The target is the BRCT domain of DNA ligase from Orientia tsutsugamushi.

Target sequence: GDNLLLSNQTIVFTGTFATVSRSEIKVQAEKLGAKVGTQVSNNTDLLVVGNKAGNKLQKAQQLGIKIINEEEWIKMVNEL

Starting binder: SGEEEEEEDAEAERESRRYAQEYSRIVLRLIAENGGDYDAVERLLKEAGDDALLARHRIVVERLREAAQ

This is the structural model for those sequences.
Amino acid sequence: GDNLLLSNQTIVFTGTFATVSRSEIKVQAEKLGAKVGTQVSNNTDLLVVGNKAGNKLQKAQQLGIKIINEEEWIKMVNEL
Amino acid sequence: SGEEEEEEDAEAERESRRYAQEYSRIVLRLIAENGGDYDAVERLLKEAGDDALLARHRIVVERLREAAQ
């Protein structure tokens, strides 16, 4: 099928999520065309943060990476 | 360090899975209370505006349908 919302995006997930597991949210992102990274870098397009986000959040802030929380991610996925 | 990040990620994954399992129990109860009607539960959750339970419900239903194949 066509690549949609997140085609060509590199996304990193960090922290503890309340609604979906880490593996489930990775699958959701991959179904939307994203590449899921393990570390934040200049190539990262989006950081999705849960609770206890840690060093990846700090690095994303330093690099100016777009940051959204779990609620924003869930709303986006639900509208598809 | 890289080892500390991997340990933090592993713990976050375990905690997130635990919360997701708790949410799944709620959704499975709603499905049972509504006679196994997945569409009825989806409609109820949409009308209630409960984004978290709706997302969980869709994951649970997908898995139940896959398991039935």
């Amino acid at each position: 099928g066509d690549n949609l919302l997140l085609s060509n995006q590199t996304i990193v997930f960090t922290g503890t999520f309340a609604t979906v597991s880490r593996s489930e949210i990775k699958v959701q992102a991959e179904k939307l065309g994203a590449k899921v990274g393990t570390q934040v870098s200049n190539n990262t397009d989006l950081l999705v943060v849960g609770n206890k986000a840690g060093n990846k959040l700090q690095k994303a802030q330093q690099l100016g990476i777009k940051i959204i929380n779990e609620e924003e991610w869930i709303k986006m996925v639900n509208e598809l | 360090s890289g080892e500390e990040e991997e340990e933090e990620d592993a713990e976050a994954e375990r905690e997130s899975r635990r919360y997701a399992q708790e949410y799944s129990r709620i959704v499975l109860r709603l499905i049972a209370e509504n006679g196994g009607d997945y569409d009825a539960v989806e409609r109820l959750l949409k009308e209630a505006g409960d984004d978290a339970l709706l997302a969980r419900h869709r994951i649970v239903v997908e898995r139940l349908r896959e398991a039935a194949q």

All structures and effects described here are computed predictions that have not been verified by experiment.

## Mutant 1: S16E+A52N+A55S

S16E+A52N+A55S made the modelled interaction much weaker than in the starting design, which remained the template. In binder helix 1, Ser16 had hydrogen-bonded to the backbone of target Phe17, whereas glutamate bonded to that of target Arg22, and nearby contacts with target Thr16 disappeared. In helix 3, Asn52 only grazed target Thr19, and Ser55 lost alanine's contact with target Ile74. No single substitution could be blamed.

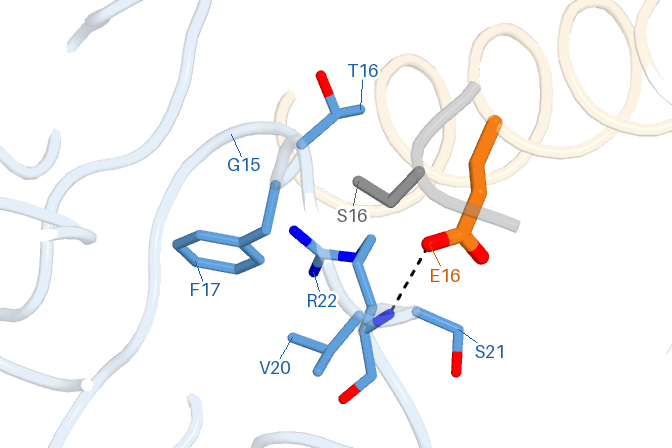
S16E, with the old side chain in gray, the new one in orange, and target residues including Phe17, Ser21 and Arg22 in blue. Each close-up shows one of several predicted models, with close polar atoms joined by dashes; the text follows the consensus of the predictions, so the two can differ.

## Mutant 2: A20S

With A20S, predicted binding was essentially unchanged, and the template was kept. The new serine in helix 1 still touched target Val20 but no longer Ser21, while binder Glu13 gained a hydrogen bond to the backbone of target Ser23, perhaps an even trade.

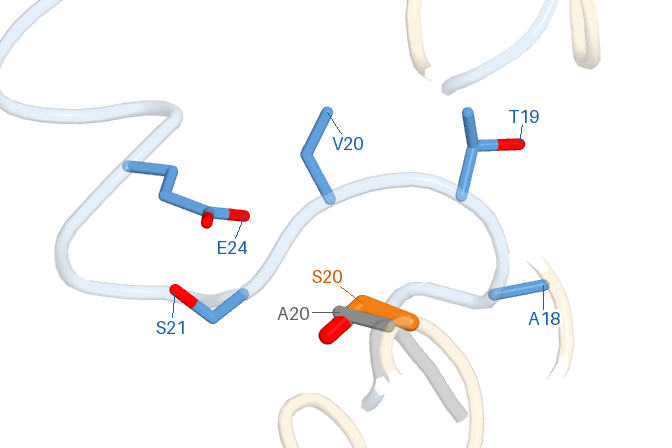
A20S beside target Val20 and Ser21.

## Mutant 3: D9W

D9W was computed to be unfavorable. Asp9, in binder helix 1, had formed salt bridges with target Arg22 and Lys56, whereas tryptophan merely rested against Arg22. New hydrogen bonds from binder Glu13 to the target backbone apparently could not replace the charge pairing.

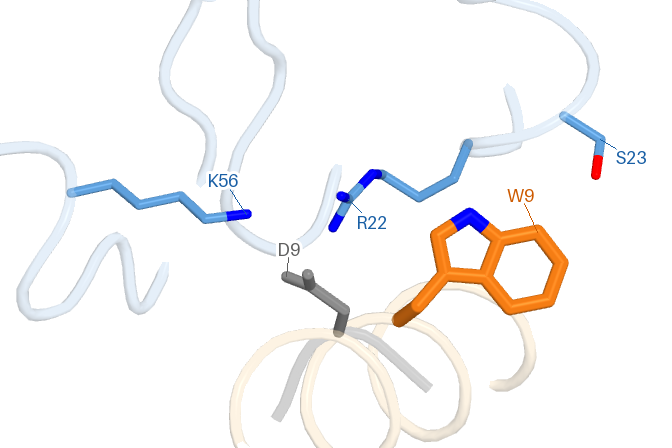
D9W near target Arg22, Ser23 and Lys56.

## Mutant 4: S16Y

The modelled interface deteriorated sharply with S16Y. The binder could not be placed reliably, so the new contacts were unknown. Serine had nestled against target Phe17 and Ser21, where an aromatic ring probably had too little room.

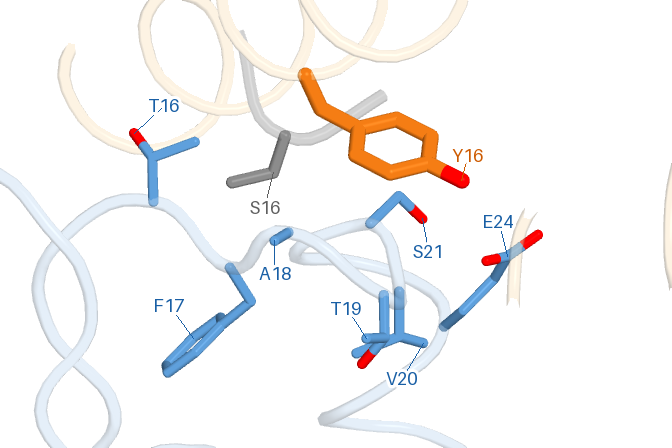
S16Y at the target loop containing Phe17 and Ser21.

## Mutant 5: A20S+R56N+R63V

A20S+R56N+R63V reduced predicted binding. Both arginines, in binder helix 3, had formed salt bridges with target Glu24. Asn56 preserved only the hydrogen bond to the backbone of target Thr19, and Val63 made no lasting contact. Binder Ser20 now hydrogen-bonded to Glu24, but a neutral hydroxyl may have been a poor replacement for a positive charge.

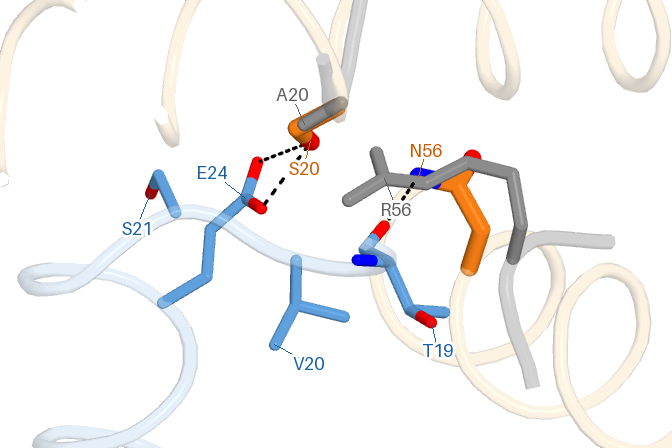
A20S and R56N near target Thr19 and Glu24.

## Mutant 6: E13P+A52V+R58Q

E13P+A52V+R58Q was computed to be highly unfavorable, and no dependable binding arrangement emerged. In the template, Glu13 had touched target Arg22, Ala52 had touched target Thr19, and Arg58 had hydrogen-bonded to the backbone of target Asn78. Proline may have distorted helix 1, although its effect was not isolated.

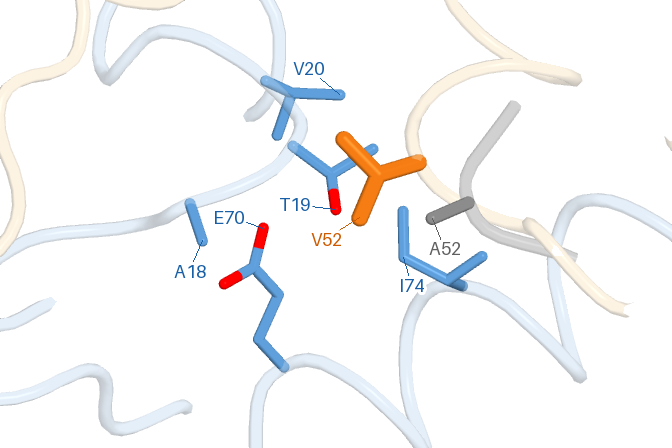
A52V near target Thr19 and Ile74, with the mutant superimposed on the template's pose.

## Mutant 7: R56A

The modelled interaction became far weaker with R56A, leaving the binder's position uncertain. Alanine could supply neither arginine's hydrogen bond to the backbone of target Thr19 nor its salt bridge with target Glu24, suggesting that this arginine anchored helix 3.

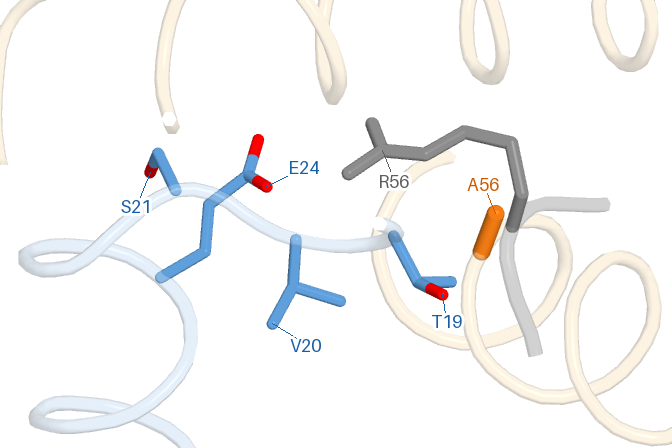
R56A opposite target Thr19 and Glu24.

## Mutant 8: A20S+D51Q+R63E

A20S+D51Q+R63E improved predicted binding, and this mutant became the template. In binder helix 3, Gln51 kept aspartate's contacts with target Lys75 and Asn78 and added a side-chain hydrogen bond to Asn78. Binder Ser20 lay against target Val20, and binder Arg56 gained packing against target Thr19.

Binder Glu63, however, replaced a salt bridge with a like charge near target Glu24, which would ordinarily be a cost. Since A20S alone had made little difference, the glutamine was a plausible but unproven source of the gain.

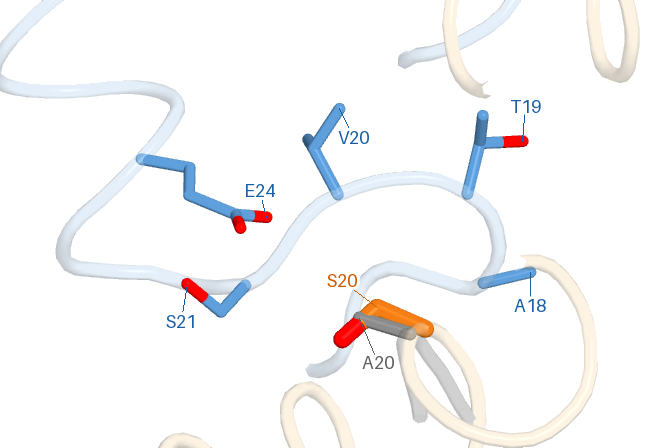
A20S alongside target Thr19, Val20 and Glu24.

## Mutant 9: S16F

Predicted binding fell steeply with S16F, and the complex could not be modelled with confidence. Phenylalanine had no hydroxyl to replace serine's bond to the backbone of target Phe17 and, like tyrosine, was probably too bulky.

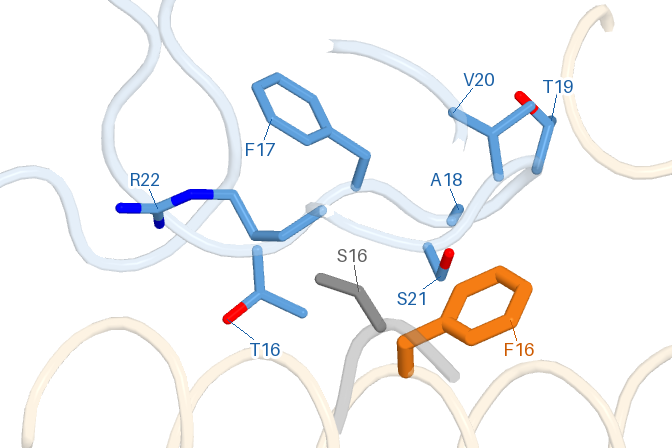
S16F next to target Phe17 and Ser21.

## Mutant 10: D9E

D9E strengthened the modelled interaction and was carried into the template. Glutamate retained the salt bridges with target Arg22 and Lys56 and added a hydrogen bond to target Thr14. Its extra methylene group seemingly provided reach without sacrificing charge.

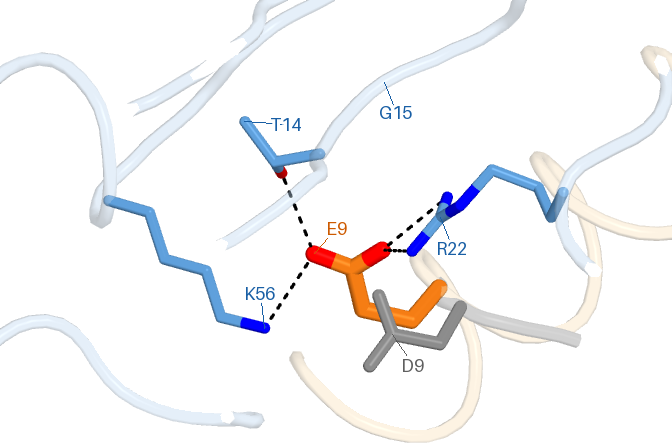
D9E among target Thr14, Arg22 and Lys56.

## Mutant 11: E9Q+S16F+A52Y

With E9Q+S16F+A52Y, the modelled interface deteriorated severely, and the binder had no reliable placement. The substitutions removed the charge facing target Arg22 and Lys56 and put large rings where small residues had met target Phe17 and Thr19. S16F had been very damaging alone, so little could be learned about the other two.

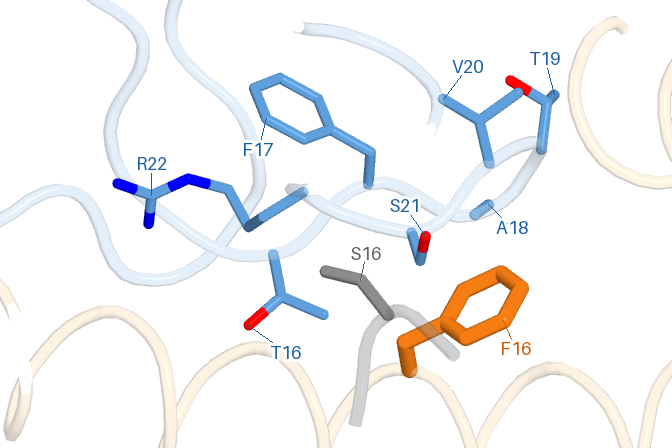
S16F by target Phe17, Ser21 and Arg22.

## Mutant 12: Y23L

Y23L greatly reduced predicted binding. Tyr23, in binder helix 1, had covered target Ala18 and Thr19, whereas leucine reached only Thr19. The broad ring probably fitted this loop better, though the lost contact alone hardly explained so large an effect.

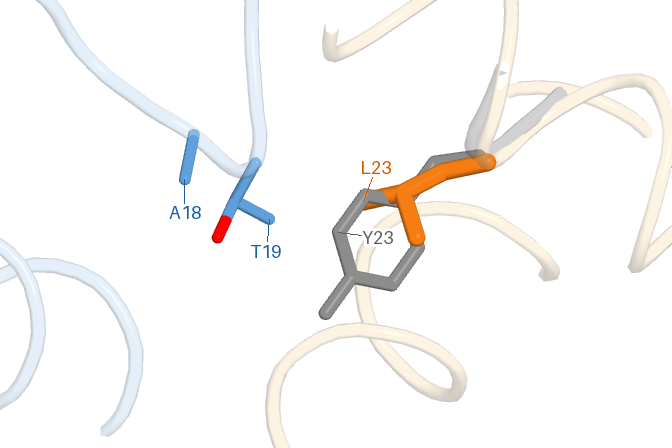
Y23L facing target Ala18 and Thr19.

## Mutant 13: R56F

R56F was computed to be strongly unfavorable and yielded no trustworthy complex. Arginine had packed against target Thr19, bonded to its backbone and paired with target Glu24. Together with the alanine result, this suggested that the site called for polar chemistry, which bulk could not replace.

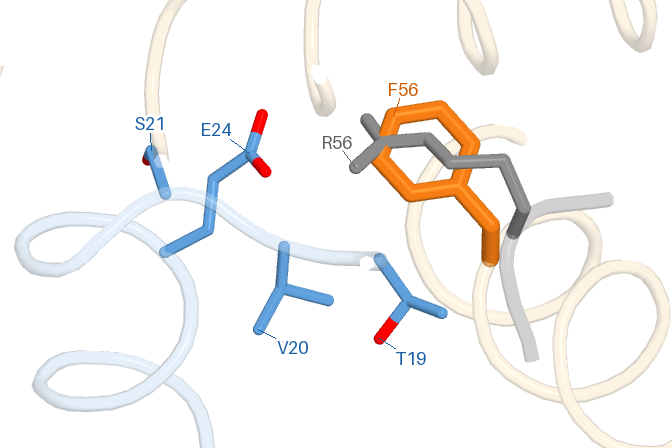
R56F near target Thr19 and Glu24.

## Mutant 14: E9T

E9T made the modelled interaction much weaker, and the binding geometry was unresolved. Short and neutral, threonine could not reproduce glutamate's salt bridges with target Arg22 and Lys56, and might not have reached target Thr14. As with tryptophan, losing the negative charge was the likely problem.

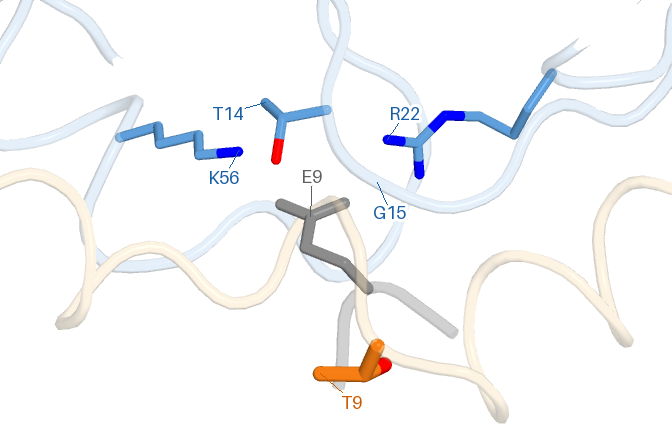
E9T near target Thr14, Arg22 and Lys56, with the mutant overlaid on the template's pose.

## Mutant 15: E15Q

E15Q left predicted binding about the same and was not adopted. Glu15, in binder helix 1, had a hydrogen bond to target Thr16 and a salt bridge with target Lys52, while glutamine only brushed Thr16. Either those bonds contributed little, as is common for solvent-exposed pairs, or new packing of binder Ile59 against target Glu24 offset their loss.

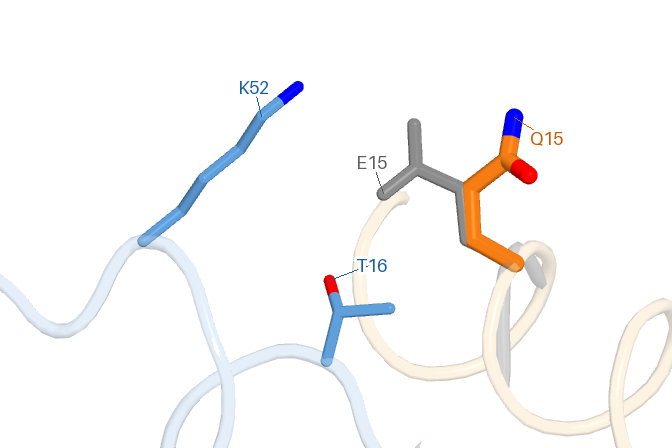
E15Q beside target Thr16 and Lys52.

## Mutant 16: A12H

A12H was computed to be roughly neutral, so the template stayed as it was. Alanine, in helix 1, had touched target Gly15. Histidine also reached target Thr16 and Lys52 and hydrogen-bonded to Thr16. The cost of stripping water from its polar ring may have cancelled these gains.

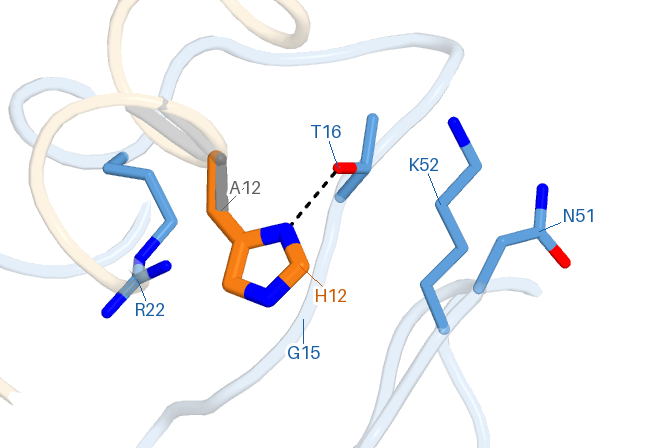
A12H near target Gly15, Thr16 and Lys52.

## Mutant 17: A55F

The modelled interface improved with A55F, which joined the template. Alanine had touched only target Ile74, but phenylalanine extended from helix 3 to target Thr19, Val20, Gln28, Trp73, Ile74 and Val77, apparently filling a largely hydrophobic pocket. Elsewhere, binder Glu5, Glu13 and Ser20 gained hydrogen bonds to target Gln39, Ser23 and Ala18, respectively, while binder Gln51 and Ala52 lost some packing.

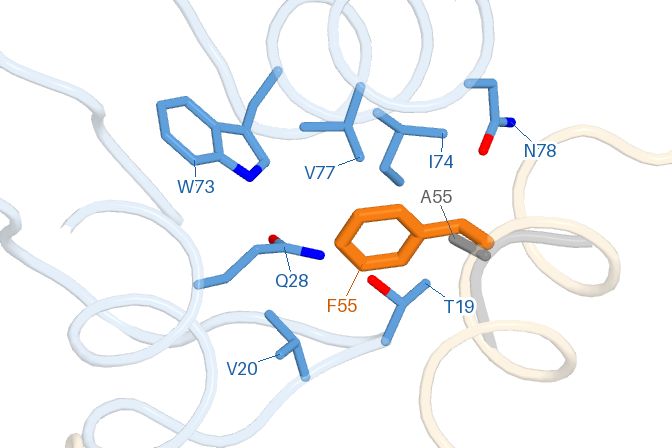
A55F among target Val20, Trp73, Ile74 and Val77.

## Mutant 18: F55R

The modelled interface deteriorated greatly with F55R. Arginine still touched target Thr19, Ile74 and Val77 and hydrogen-bonded to Asn78, but it lost the ring's contacts with target Val20, Gln28 and Trp73. Binder Ser20 and Ile59 also lost contacts. A flexible, charged side chain probably suited this nonpolar pocket poorly.

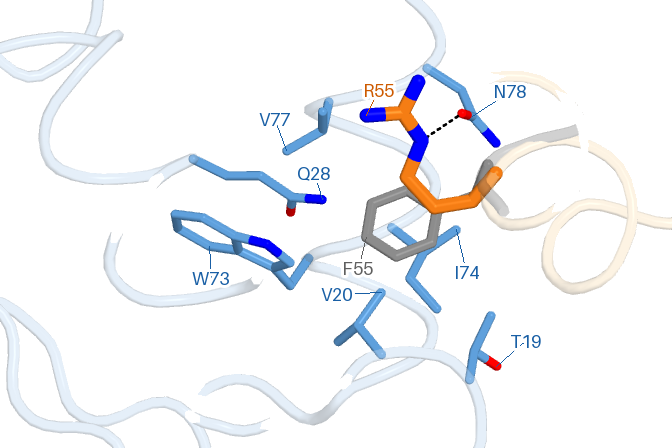
F55R among target Val20, Trp73, Ile74 and Asn78.

## The final design

The best design was mutant 17, which carried D9E+A20S+D51Q+A55F+R63E. Its interface was modelled with confidence, and its predicted binding was far stronger than that of the starting binder.

Final sequence: SGEEEEEEEAEAERESRRYSQEYSRIVLRLIAENGGDYDAVERLLKEAGDQALLFRHRIVVEELREAAQ

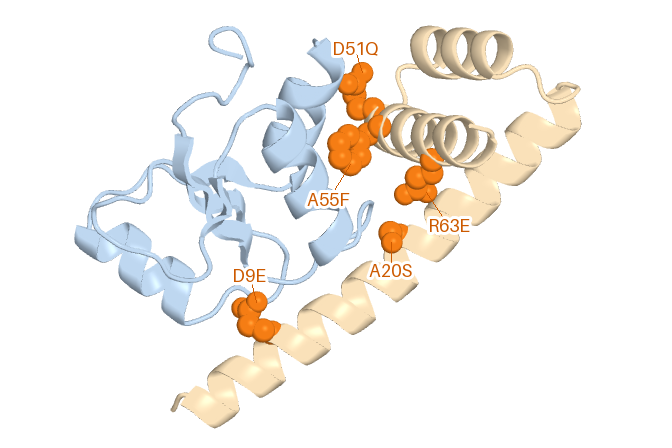
The final complex, with the target in pale blue, the binder in pale orange and the substituted side chains as orange spheres.

## What this target wants from a binder

On binder helix 1, the predictions favored a negative charge at position 9, preferably glutamate, facing target Arg22. They also favored a small hydrogen-bonding serine at 16, against the backbone of target Phe17, and tyrosine over leucine at 23, across target Ala18 and Thr19. Binder positions 12, 15 and 20 tolerated the substitutions tried.

On helix 3, they favored phenylalanine at 55, in the pocket around target Val20, Trp73, Ile74 and Val77, and arginine at 56, linking target Thr19 and Glu24. Glutamine at 51, bonded to target Asn78, may have helped, but it and binder Glu63 were tested only in combination.

The changes to avoid, according to the predictions, were removing the charge at binder position 9, putting bulk at 16, giving up the ring at 23, placing a charged residue such as arginine at 55, and replacing Arg56 with a nonpolar side chain.